# A helical minibinder against an AbiEi family antitoxin domain

The starting design is a 63-residue minibinder that lays two of its helices across the C-terminal end of its target, a type IV toxin-antitoxin system AbiEi family antitoxin domain-containing protein from Actinomycetes. All structures and binding changes here are computational predictions, not experimental observations.

Target sequence: MPSTELPTIIRRSELESLGLTRHRLYALRESGELEQIAPGIYLRPGGMDDTTAAWAAIALRKPNATICLLSALALHELTDEIPRATDIALPRGERTPKTRFAPIKWHSFDPETFHLGRETHHLPGDIEIGLYGSERTIIDAFRMRHELGSDLAHEALKQWLRRRGNNPSKLLTMATHFPKANPALRSALEILL

Starting design: HLSAEEVLFLFRAMASAIKELRKQGKSEEEVEKIKNELFDALIEADKNGNPEEFYEKIKKVLQ

Folding the sequences together gives this model.
């Protein structure tokens, strides 16, 4: 019997290269040594933290799922606030999946602008989840400032402006697509610059 | 497109222009209108790679 350290993510398509049979794969699932997170994709328990496992499972089921708002601000280090659940956006009209491993707060965003400023966040096992870039995240913070708190949006903008290479023109250009954010963002920029 | 450094310079020029408009005694309503025109002009100047067109806009709004 080969002594193997299984990878964090196991794909059924890769069993031969891992020295596993399908029979052994299913036995490991039944014993709880592997957990199926998508068709043909298995997670080794303890191979990643619960938040990362939740993101991986979501990304595999919902290609459009995109980390947003407070959670995206935290990932960009634009806030000291700690999210209690991961904020994830889907286009309005898409059904939310059943969540596993960690708490998720779902948001429904406008399909016409959904992909504006959408980037990727790399996870173990060649899995990627959407993540709004810092410009789009700041705009969304201003767009939703009445729900999230105006201080959150203004502090995020202030921290973003202090970083080298950040271009206010890129932020302003993107903001023209978001009429609920644009006036407040322009006013904030006037004061901070 | 302009560099980030060039854009920040234009922002500071715009901030100075807005301050000057208030010193000229313009109403807050008029300042707000001109401010939005300056933001739009800055975006266009960046897109065109032409900082001089923004400076011309500033000259026009200040007289």
């Amino acid at each position: 019997m080969p002594s193997t350290e299984l990878p964090t993510i196991i794909r059924r398509s890769e069993l031969e290269s891992l020295g596993l049979t399908r029979h052994r794969l299913y036995a490991l699932r039944e014993s709880g040594e592997l957990e199926q997170i998508a068709p043909g994709i298995y997670l080794r328990p303890g191979g990643m933290d619960d938040t990362t496992a939740a993101w991986a499972a979501i990304a595999l089921r919902k290609p459009n799922a995109t980390i947003c708002l407070l959670s995206a601000l935290a990932l960009h280090e634009l806030t000291d606030e700690i999210p209690r659940a991961t904020d994830i956006a889907l286009p309005r009209g898409e059904r939310t999946p059943k969540t596993r491993f960690a708490p998720i707060k779902w948001h429904s965003f406008d399909p016409e602008t959904f992909h504006l400023g959408r980037e990727t966040h790399h996870l173990p096992g060649d899995i990627e989840i959407g993540l709004y870039g810092s410009e789009r995240t700041i705009i969304d913070a201003f767009r939703m400032r009445h729900e999230l708190g105006s201080d959150l949006a203004h502090e995020a903008l202030k921290q973003w402006l202090r970083r080298r290479g950040n271009n206010p023109s890129k932020l302003l250009t993107m903001a023209t697509h978001f009429p609920k954010a644009n006036p407040a963002l322009r006013s904030a920029l006037e004061i901070l610059l | 497109h302009l560099s980030a450094e060039e854009v920040l310079f234009l922002f500071r020029a715009m901030a100075s222009a807005i301050k000057e408009l208030r010193k000229q005694g313009k109403s807050e309503e008029e300042v707000e209108k001109i401010k939005n025109e300056l933001f739009d002009a800055l975006i266009e100047a960046d897109k065109n790679g032409n900082p001089e067109e923004f400076y011309e806009k500033i000259k026009k709004v200040l007289q």

The binder's Phe11, Phe39 and Ile43 cover a hydrophobic patch formed by target Pro168, Leu172, Leu189 and Leu193. Around it, polar side chains reach the target's Ser169, Arg186 and Glu190. Throughout, residues numbered above 160 belong to the target and the rest to the binder. Each mutant is made from the working design, meaning the best one so far.

## The second helix along Ser169 and Leu172

The first edit, p.Leu42His, replaces a second-helix leucine that only grazes target Ser169. Versus the working design, the mutant is predicted to bind worse. His42 hydrogen-bonds to Ser169, but Asp46 loses its own bond to that serine, while Val7 comes off Asn167 and Phe11 off Leu189. The new bond seems to displace more than it adds.

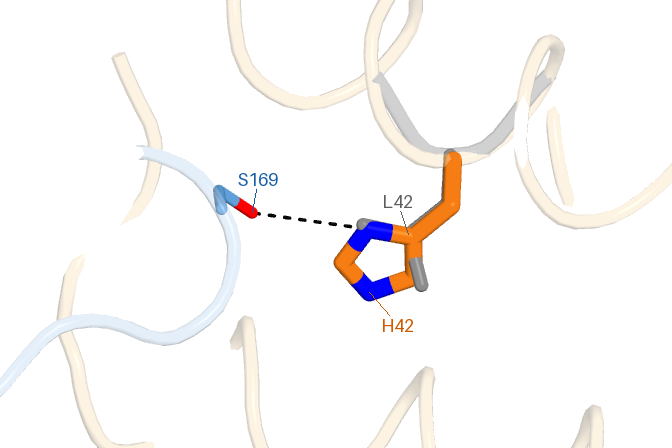
The p.Leu42His edit beside Ser169, with the old side chain in gray, the new one in orange and the target in blue. In every panel, a dashed line is a polar contact in that particular model; the discussion ignores those that don't recur across predictions.

In p.Lys35Met + p.Ile43Leu, the second helix gives up a lysine salt-bridged to Glu190 and an isoleucine resting on Leu172. The pair makes for a far worse binder in the model. Met35 still touches Glu190 but cannot pair with its charge, Leu43 meets both Ser169 and Leu172, and the same Val7 and Phe11 contacts disappear. Lost charge, altered branching or both could be responsible.

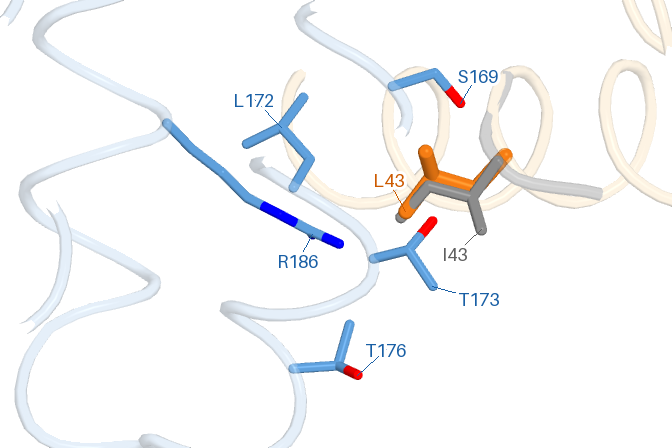
The p.Ile43Leu edit among target Ser169, Leu172, Thr173, Thr176 and Arg186.

Further along that helix, p.Asp46Asn changes the aspartate that lies against Ser169 and hydrogen-bonds to it. This is expected to impair binding. Asn46 keeps both interactions, so the contacts do not explain the loss, though the missing negative charge may matter.

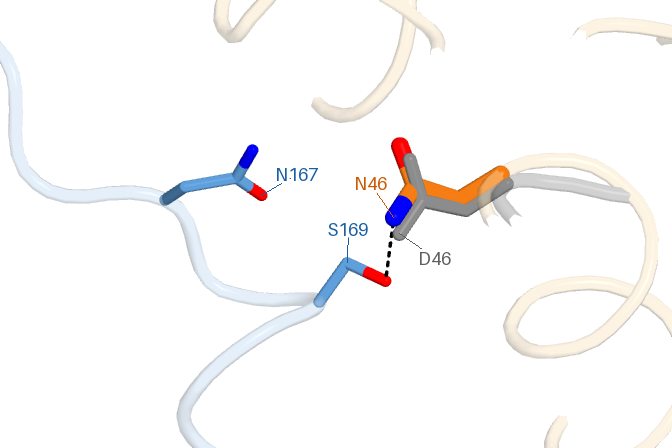
The p.Asp46Asn edit near target Asn167 and Ser169.

The mutant p.Phe39Tyr + p.Asp46Asn repeats that edit at Ser169 and adds a hydroxyl to the second-helix ring lying on Leu172 and Arg186. Predicted binding is far worse than the working design's. No reliable bound arrangement emerges, so there are no new contacts to read. Since p.Asp46Asn alone costs less, the tyrosine probably adds to the damage.

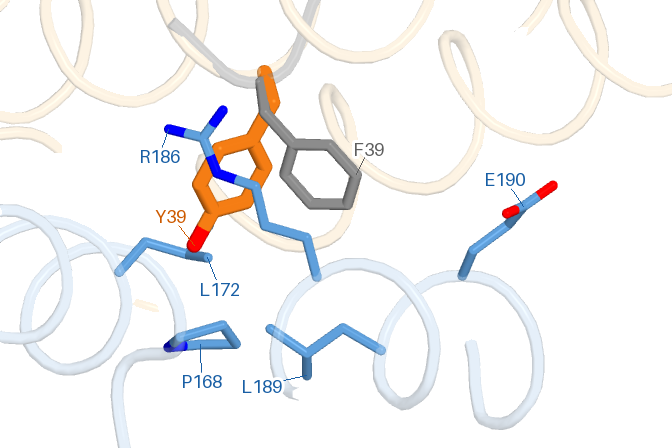
The p.Phe39Tyr edit, overlaid on the earlier design's pose, with target Pro168, Leu172, Arg186, Leu189 and Glu190.

## Arg186 and the hydrophobic patch

With p.Asp40Gln, a neutral amide replaces the second-helix carboxylate that forms a salt bridge with target Arg186. The computed result is a much poorer binder. Gln40 only brushes the arginine, and a new contact between Ala4 and target Gly165 does not compensate. The charge pair looks like an important anchor.

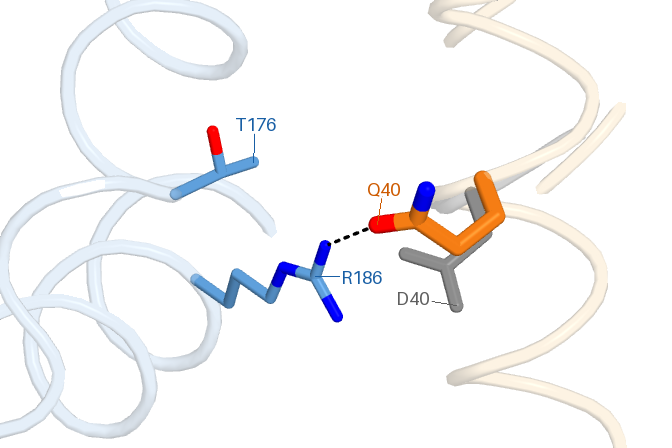
The p.Asp40Gln edit facing target Thr176 and Arg186.

Next, p.Phe11Tyr + p.Lys35Glu alters the first-helix ring covering Pro168, Leu172, Leu189 and Leu193, along with the lysine paired with Glu190. The model has this severely impairing binding and cannot place the binder with confidence. A hydroxyl among nonpolar residues and an acid facing another acid are both plausible liabilities, but neither is tested alone.

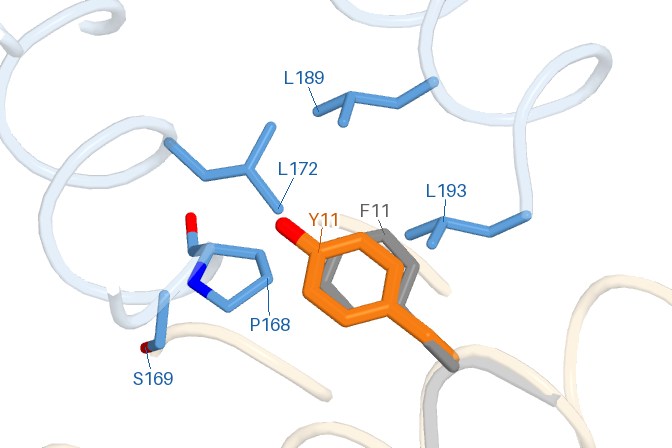
The p.Phe11Tyr edit, overlaid on the earlier design's pose, with target Pro168, Ser169, Leu172, Leu189 and Leu193.

The edit p.Ile43Tyr puts a large aromatic where isoleucine meets target Leu172. Compared with the working design, it is predicted to bind far worse, and its position on the target becomes uncertain. The site probably calls for a compact hydrophobic shape that tyrosine cannot match.

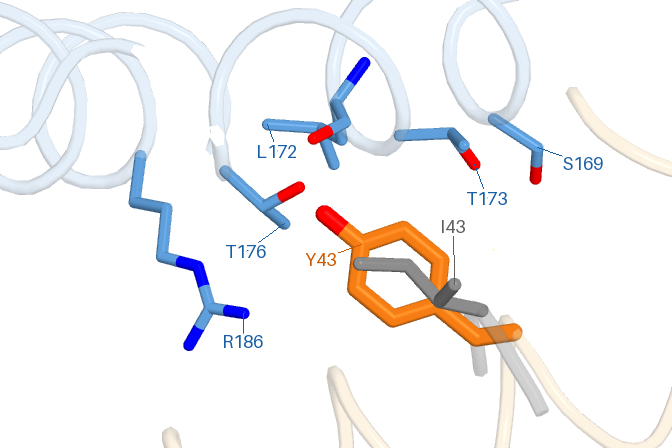
The p.Ile43Tyr edit with target Ser169, Leu172, Thr173, Thr176 and Arg186.

Now p.Phe39Tyr appears alone, on the ring that contacts Leu172 and Arg186. It makes for a worse binder in the calculation. Tyr39 keeps both contacts and hydrogen-bonds to the backbone of Arg186, while the binder's Leu8 moves from Pro168 to Leu193. The bond may not repay the cost of stripping water from the hydroxyl and shifting the first helix.

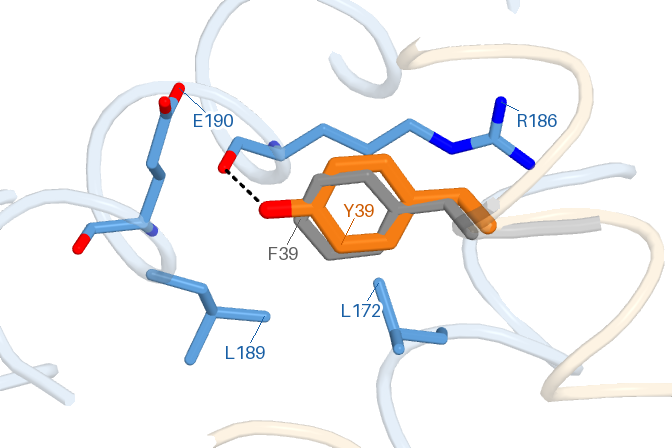
The p.Phe39Tyr edit against target Leu172, Arg186, Leu189 and Glu190.

One residue along, p.Asp40Tyr exchanges the acidic partner of Arg186 for an aromatic ring. This is expected to weaken binding greatly. Tyr40 makes only glancing contact with Thr176 and Arg186. As with glutamine, a larger neutral side chain appears to be no substitute for the salt bridge.

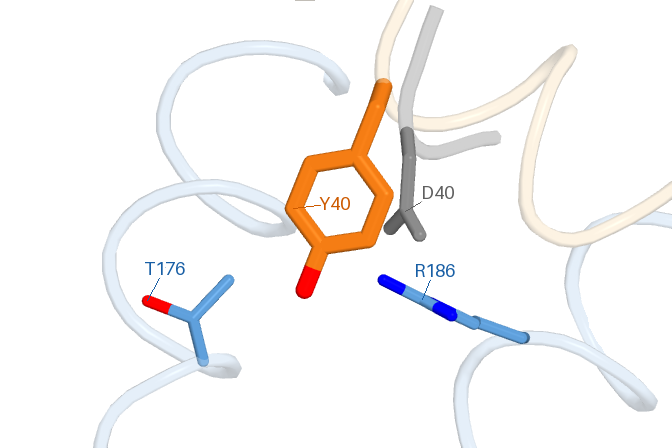
The p.Asp40Tyr edit next to target Thr176 and Arg186.

## Across the face, from Ser169 to Glu190

The working design is still the starting sequence when p.Asp46His replaces the aspartate bonded to target Ser169. The mutant is modelled as binding far worse. His46 stays against the serine but makes no hydrogen bond. Losing both bond and charge could explain why it fares worse than asparagine, which loses only the charge.

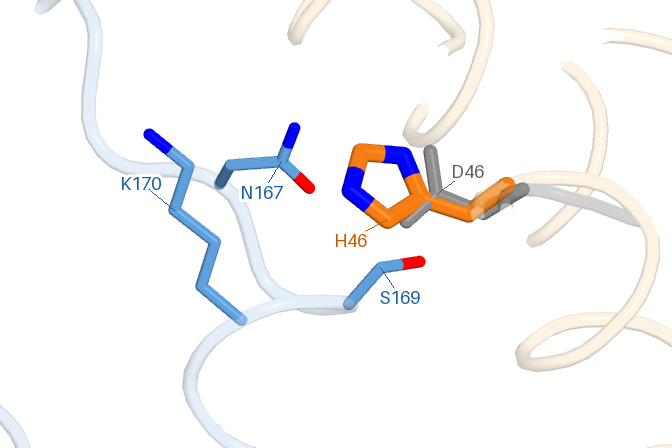
The p.Asp46His edit near target Asn167, Ser169 and Lys170.

In p.Arg22Met + p.Phe39His, the edits fall on the first-helix arginine salt-bridged to Glu190 and the ring over Leu172 and Arg186. The prediction is a far weaker binder, with no dependable docking. Methionine cannot form the salt bridge, and histidine is smaller and more polar than phenylalanine, so either could contribute.

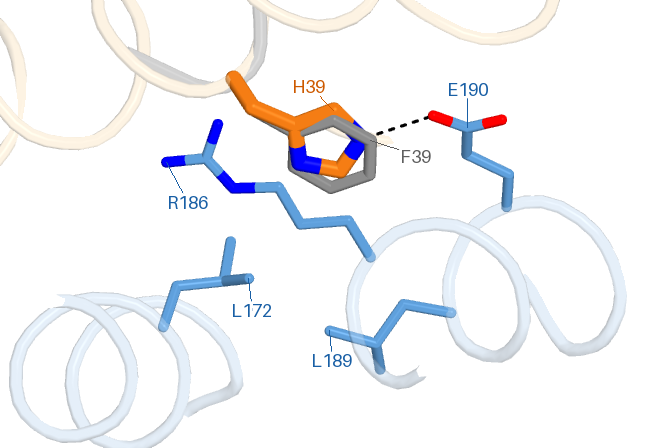
The p.Phe39His edit with target Leu172, Arg186, Leu189 and Glu190.

The mutant p.Asn36Tyr + p.Asp46Phe places aromatics at second-helix positions that hydrogen-bond to Arg186 and Ser169, respectively. Computed binding falls sharply, and the model settles on no convincing complex. Phe46 offers neither charge nor a hydrogen-bonding group, which fits the earlier results there, but the share due to Tyr36 is unknown.

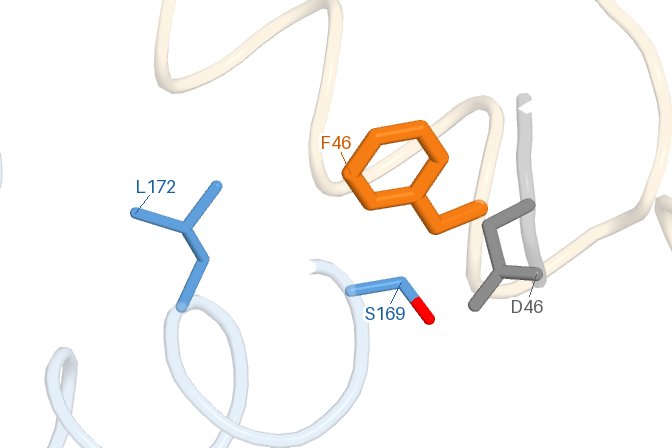
The p.Asp46Phe edit beside target Ser169 and Leu172.

With p.Asp46Glu, the partner of Ser169 keeps its charge and grows by one methylene. Versus the working design, it is predicted to bind worse. Glu46 retains the packing and the hydrogen bond, and Leu8 gains contact with Leu193, so the contacts offer no clear explanation. Perhaps the longer, more flexible side chain costs more to hold in place.

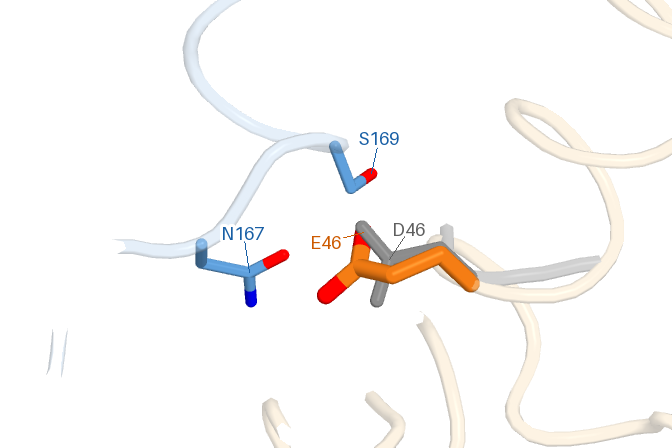
The p.Asp46Glu edit alongside target Asn167 and Ser169.

The edit p.Ile43Ser makes the residue on target Leu172 small and polar. That yields a much worse binder in the model, without a trustworthy placement. Serine probably leaves the leucine poorly covered. Taken with the tyrosine result, this suggests that both size and hydrophobicity matter here.

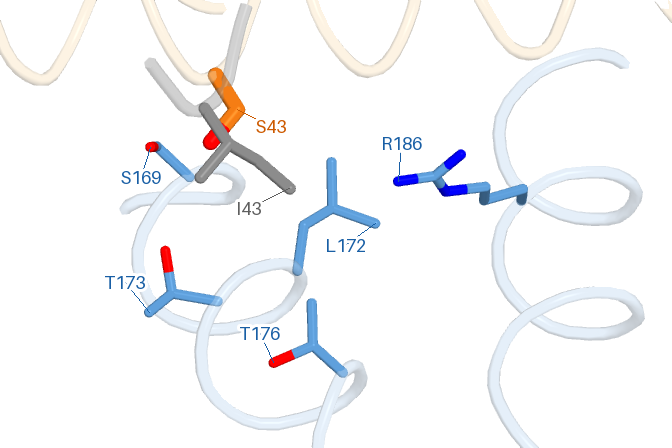
The p.Ile43Ser edit amid target Ser169, Leu172, Thr173, Thr176 and Arg186.

In p.Arg22Thr + p.Phe39Trp, the residue paired with Glu190 gets shorter and the ring on Leu172 and Arg186 gets larger. This is expected to impair binding severely. Trp39 keeps those contacts, reaches Leu189 and Glu190, and hydrogen-bonds to the glutamate, while Thr22 has no lasting contact. The backbone of Leu2 gains a bond to Asn167, but Val7 leaves Asn167, Ile18 leaves Glu190, and Asn36 loses its bond to Arg186. The missing salt bridge, displacement by the bulky indole or both may outweigh the gains.

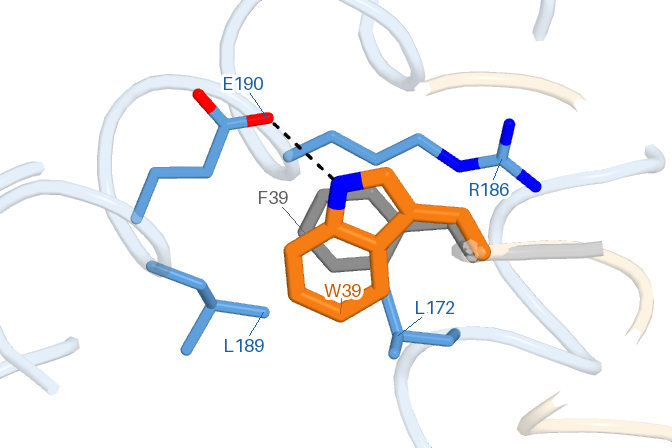
The p.Phe39Trp edit among target Leu172, Arg186, Leu189 and Glu190.

## The first helix and the periphery

The mutant p.Ala4Ser + p.Asp40Leu changes a first-helix alanine touching target Asn167 and the aspartate paired with Arg186. It is predicted to bind far worse than the working design, and its bound geometry is unresolved. Losing the salt bridge would fit the other Asp40 mutants, although an effect of Ser4 cannot be excluded.

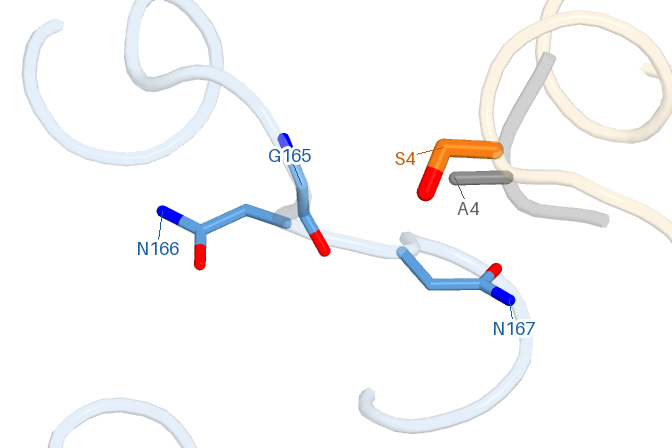
The p.Ala4Ser edit by target Gly165, Asn166 and Asn167.

On the third helix, p.Glu52Gln neutralizes a glutamate with no persistent target contact. It makes for a better binder in the model and is carried into the working design. Gln52 makes no steady contact either, so the contacts do not explain the gain. An indirect effect on overall charge or on the helical bundle is possible.

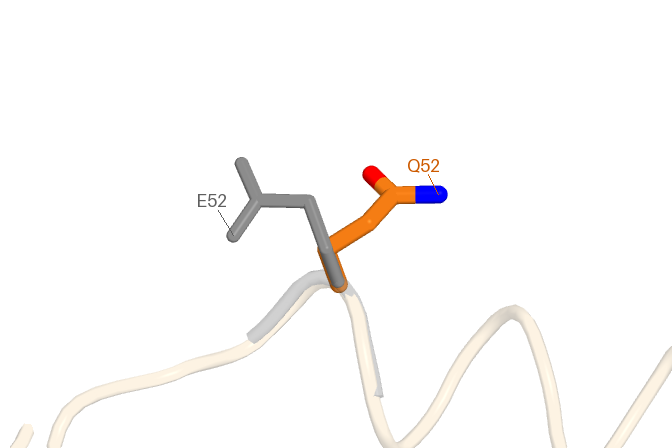
The p.Glu52Gln edit, with no target residue near enough to draw.

On that background, p.Phe11Leu + p.Ile18Leu changes two first-helix residues: the ring spanning Pro168, Leu172, Leu189 and Leu193, and the isoleucine against Glu190. The pair is predicted to improve binding, and both edits are kept. Leu11 touches only Pro168 and Leu193, and Leu18 stays on Glu190. Meanwhile, Phe39 reaches Leu189, Lys35 hydrogen-bonds to Ser187, and Ala4 regains contact with Asn167, though a backbone hydrogen bond between Asn36 and Arg186 is lost. A smaller residue at position 11 may let the helices settle more favorably, but neither edit can be credited separately.

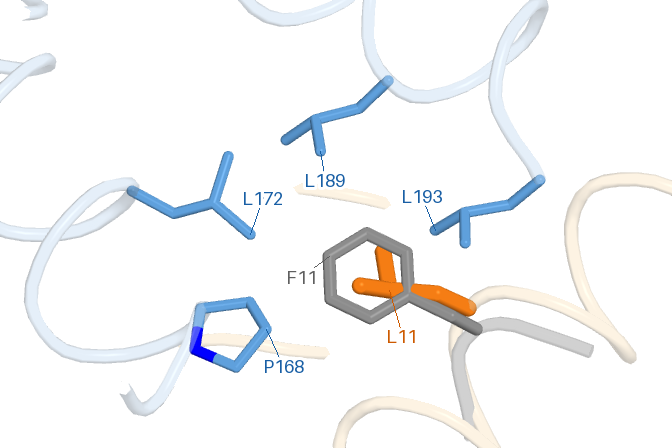
The p.Phe11Leu edit over target Pro168, Leu172, Leu189 and Leu193.

## The interface as a whole

The best design overall is p.Phe11Leu + p.Ile18Leu + p.Glu52Gln, which is predicted to bind far better than the start, with a confidently modelled interface.

Final design: HLSAEEVLFLLRAMASALKELRKQGKSEEEVEKIKNELFDALIEADKNGNPQEFYEKIKKVLQ

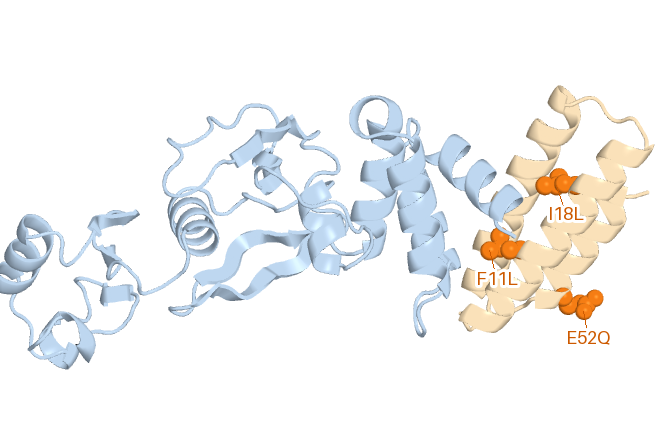
The final complex, with the target in pale blue, the binder in pale orange and the side chains that differ from the start as orange spheres.

For this target, the predictions favor a closely fitted hydrophobic center flanked by specific polar partners. On the binder's second helix, that means phenylalanine at 39 and isoleucine at 43 over target Leu172, aspartate at 40 for Arg186, and aspartate at 46 for Ser169, where even asparagine and glutamate fall short. The best design also keeps Arg22 and Lys35 paired with target Glu190 and Asn36 bonded to Arg186, although these are only ever edited alongside other residues. On the first helix, the predictions prefer leucines at 11 and 18, taken together, and away from the interface they prefer glutamine to glutamate at 52.

They argue against neutralizing the acids at 40 and 46, adding polarity to the ring at 39, or putting a bulky aromatic or a small polar residue at 43. They also caution against gaining a hydrogen bond, as His42 and Tyr39 do, at the expense of contacts already in place.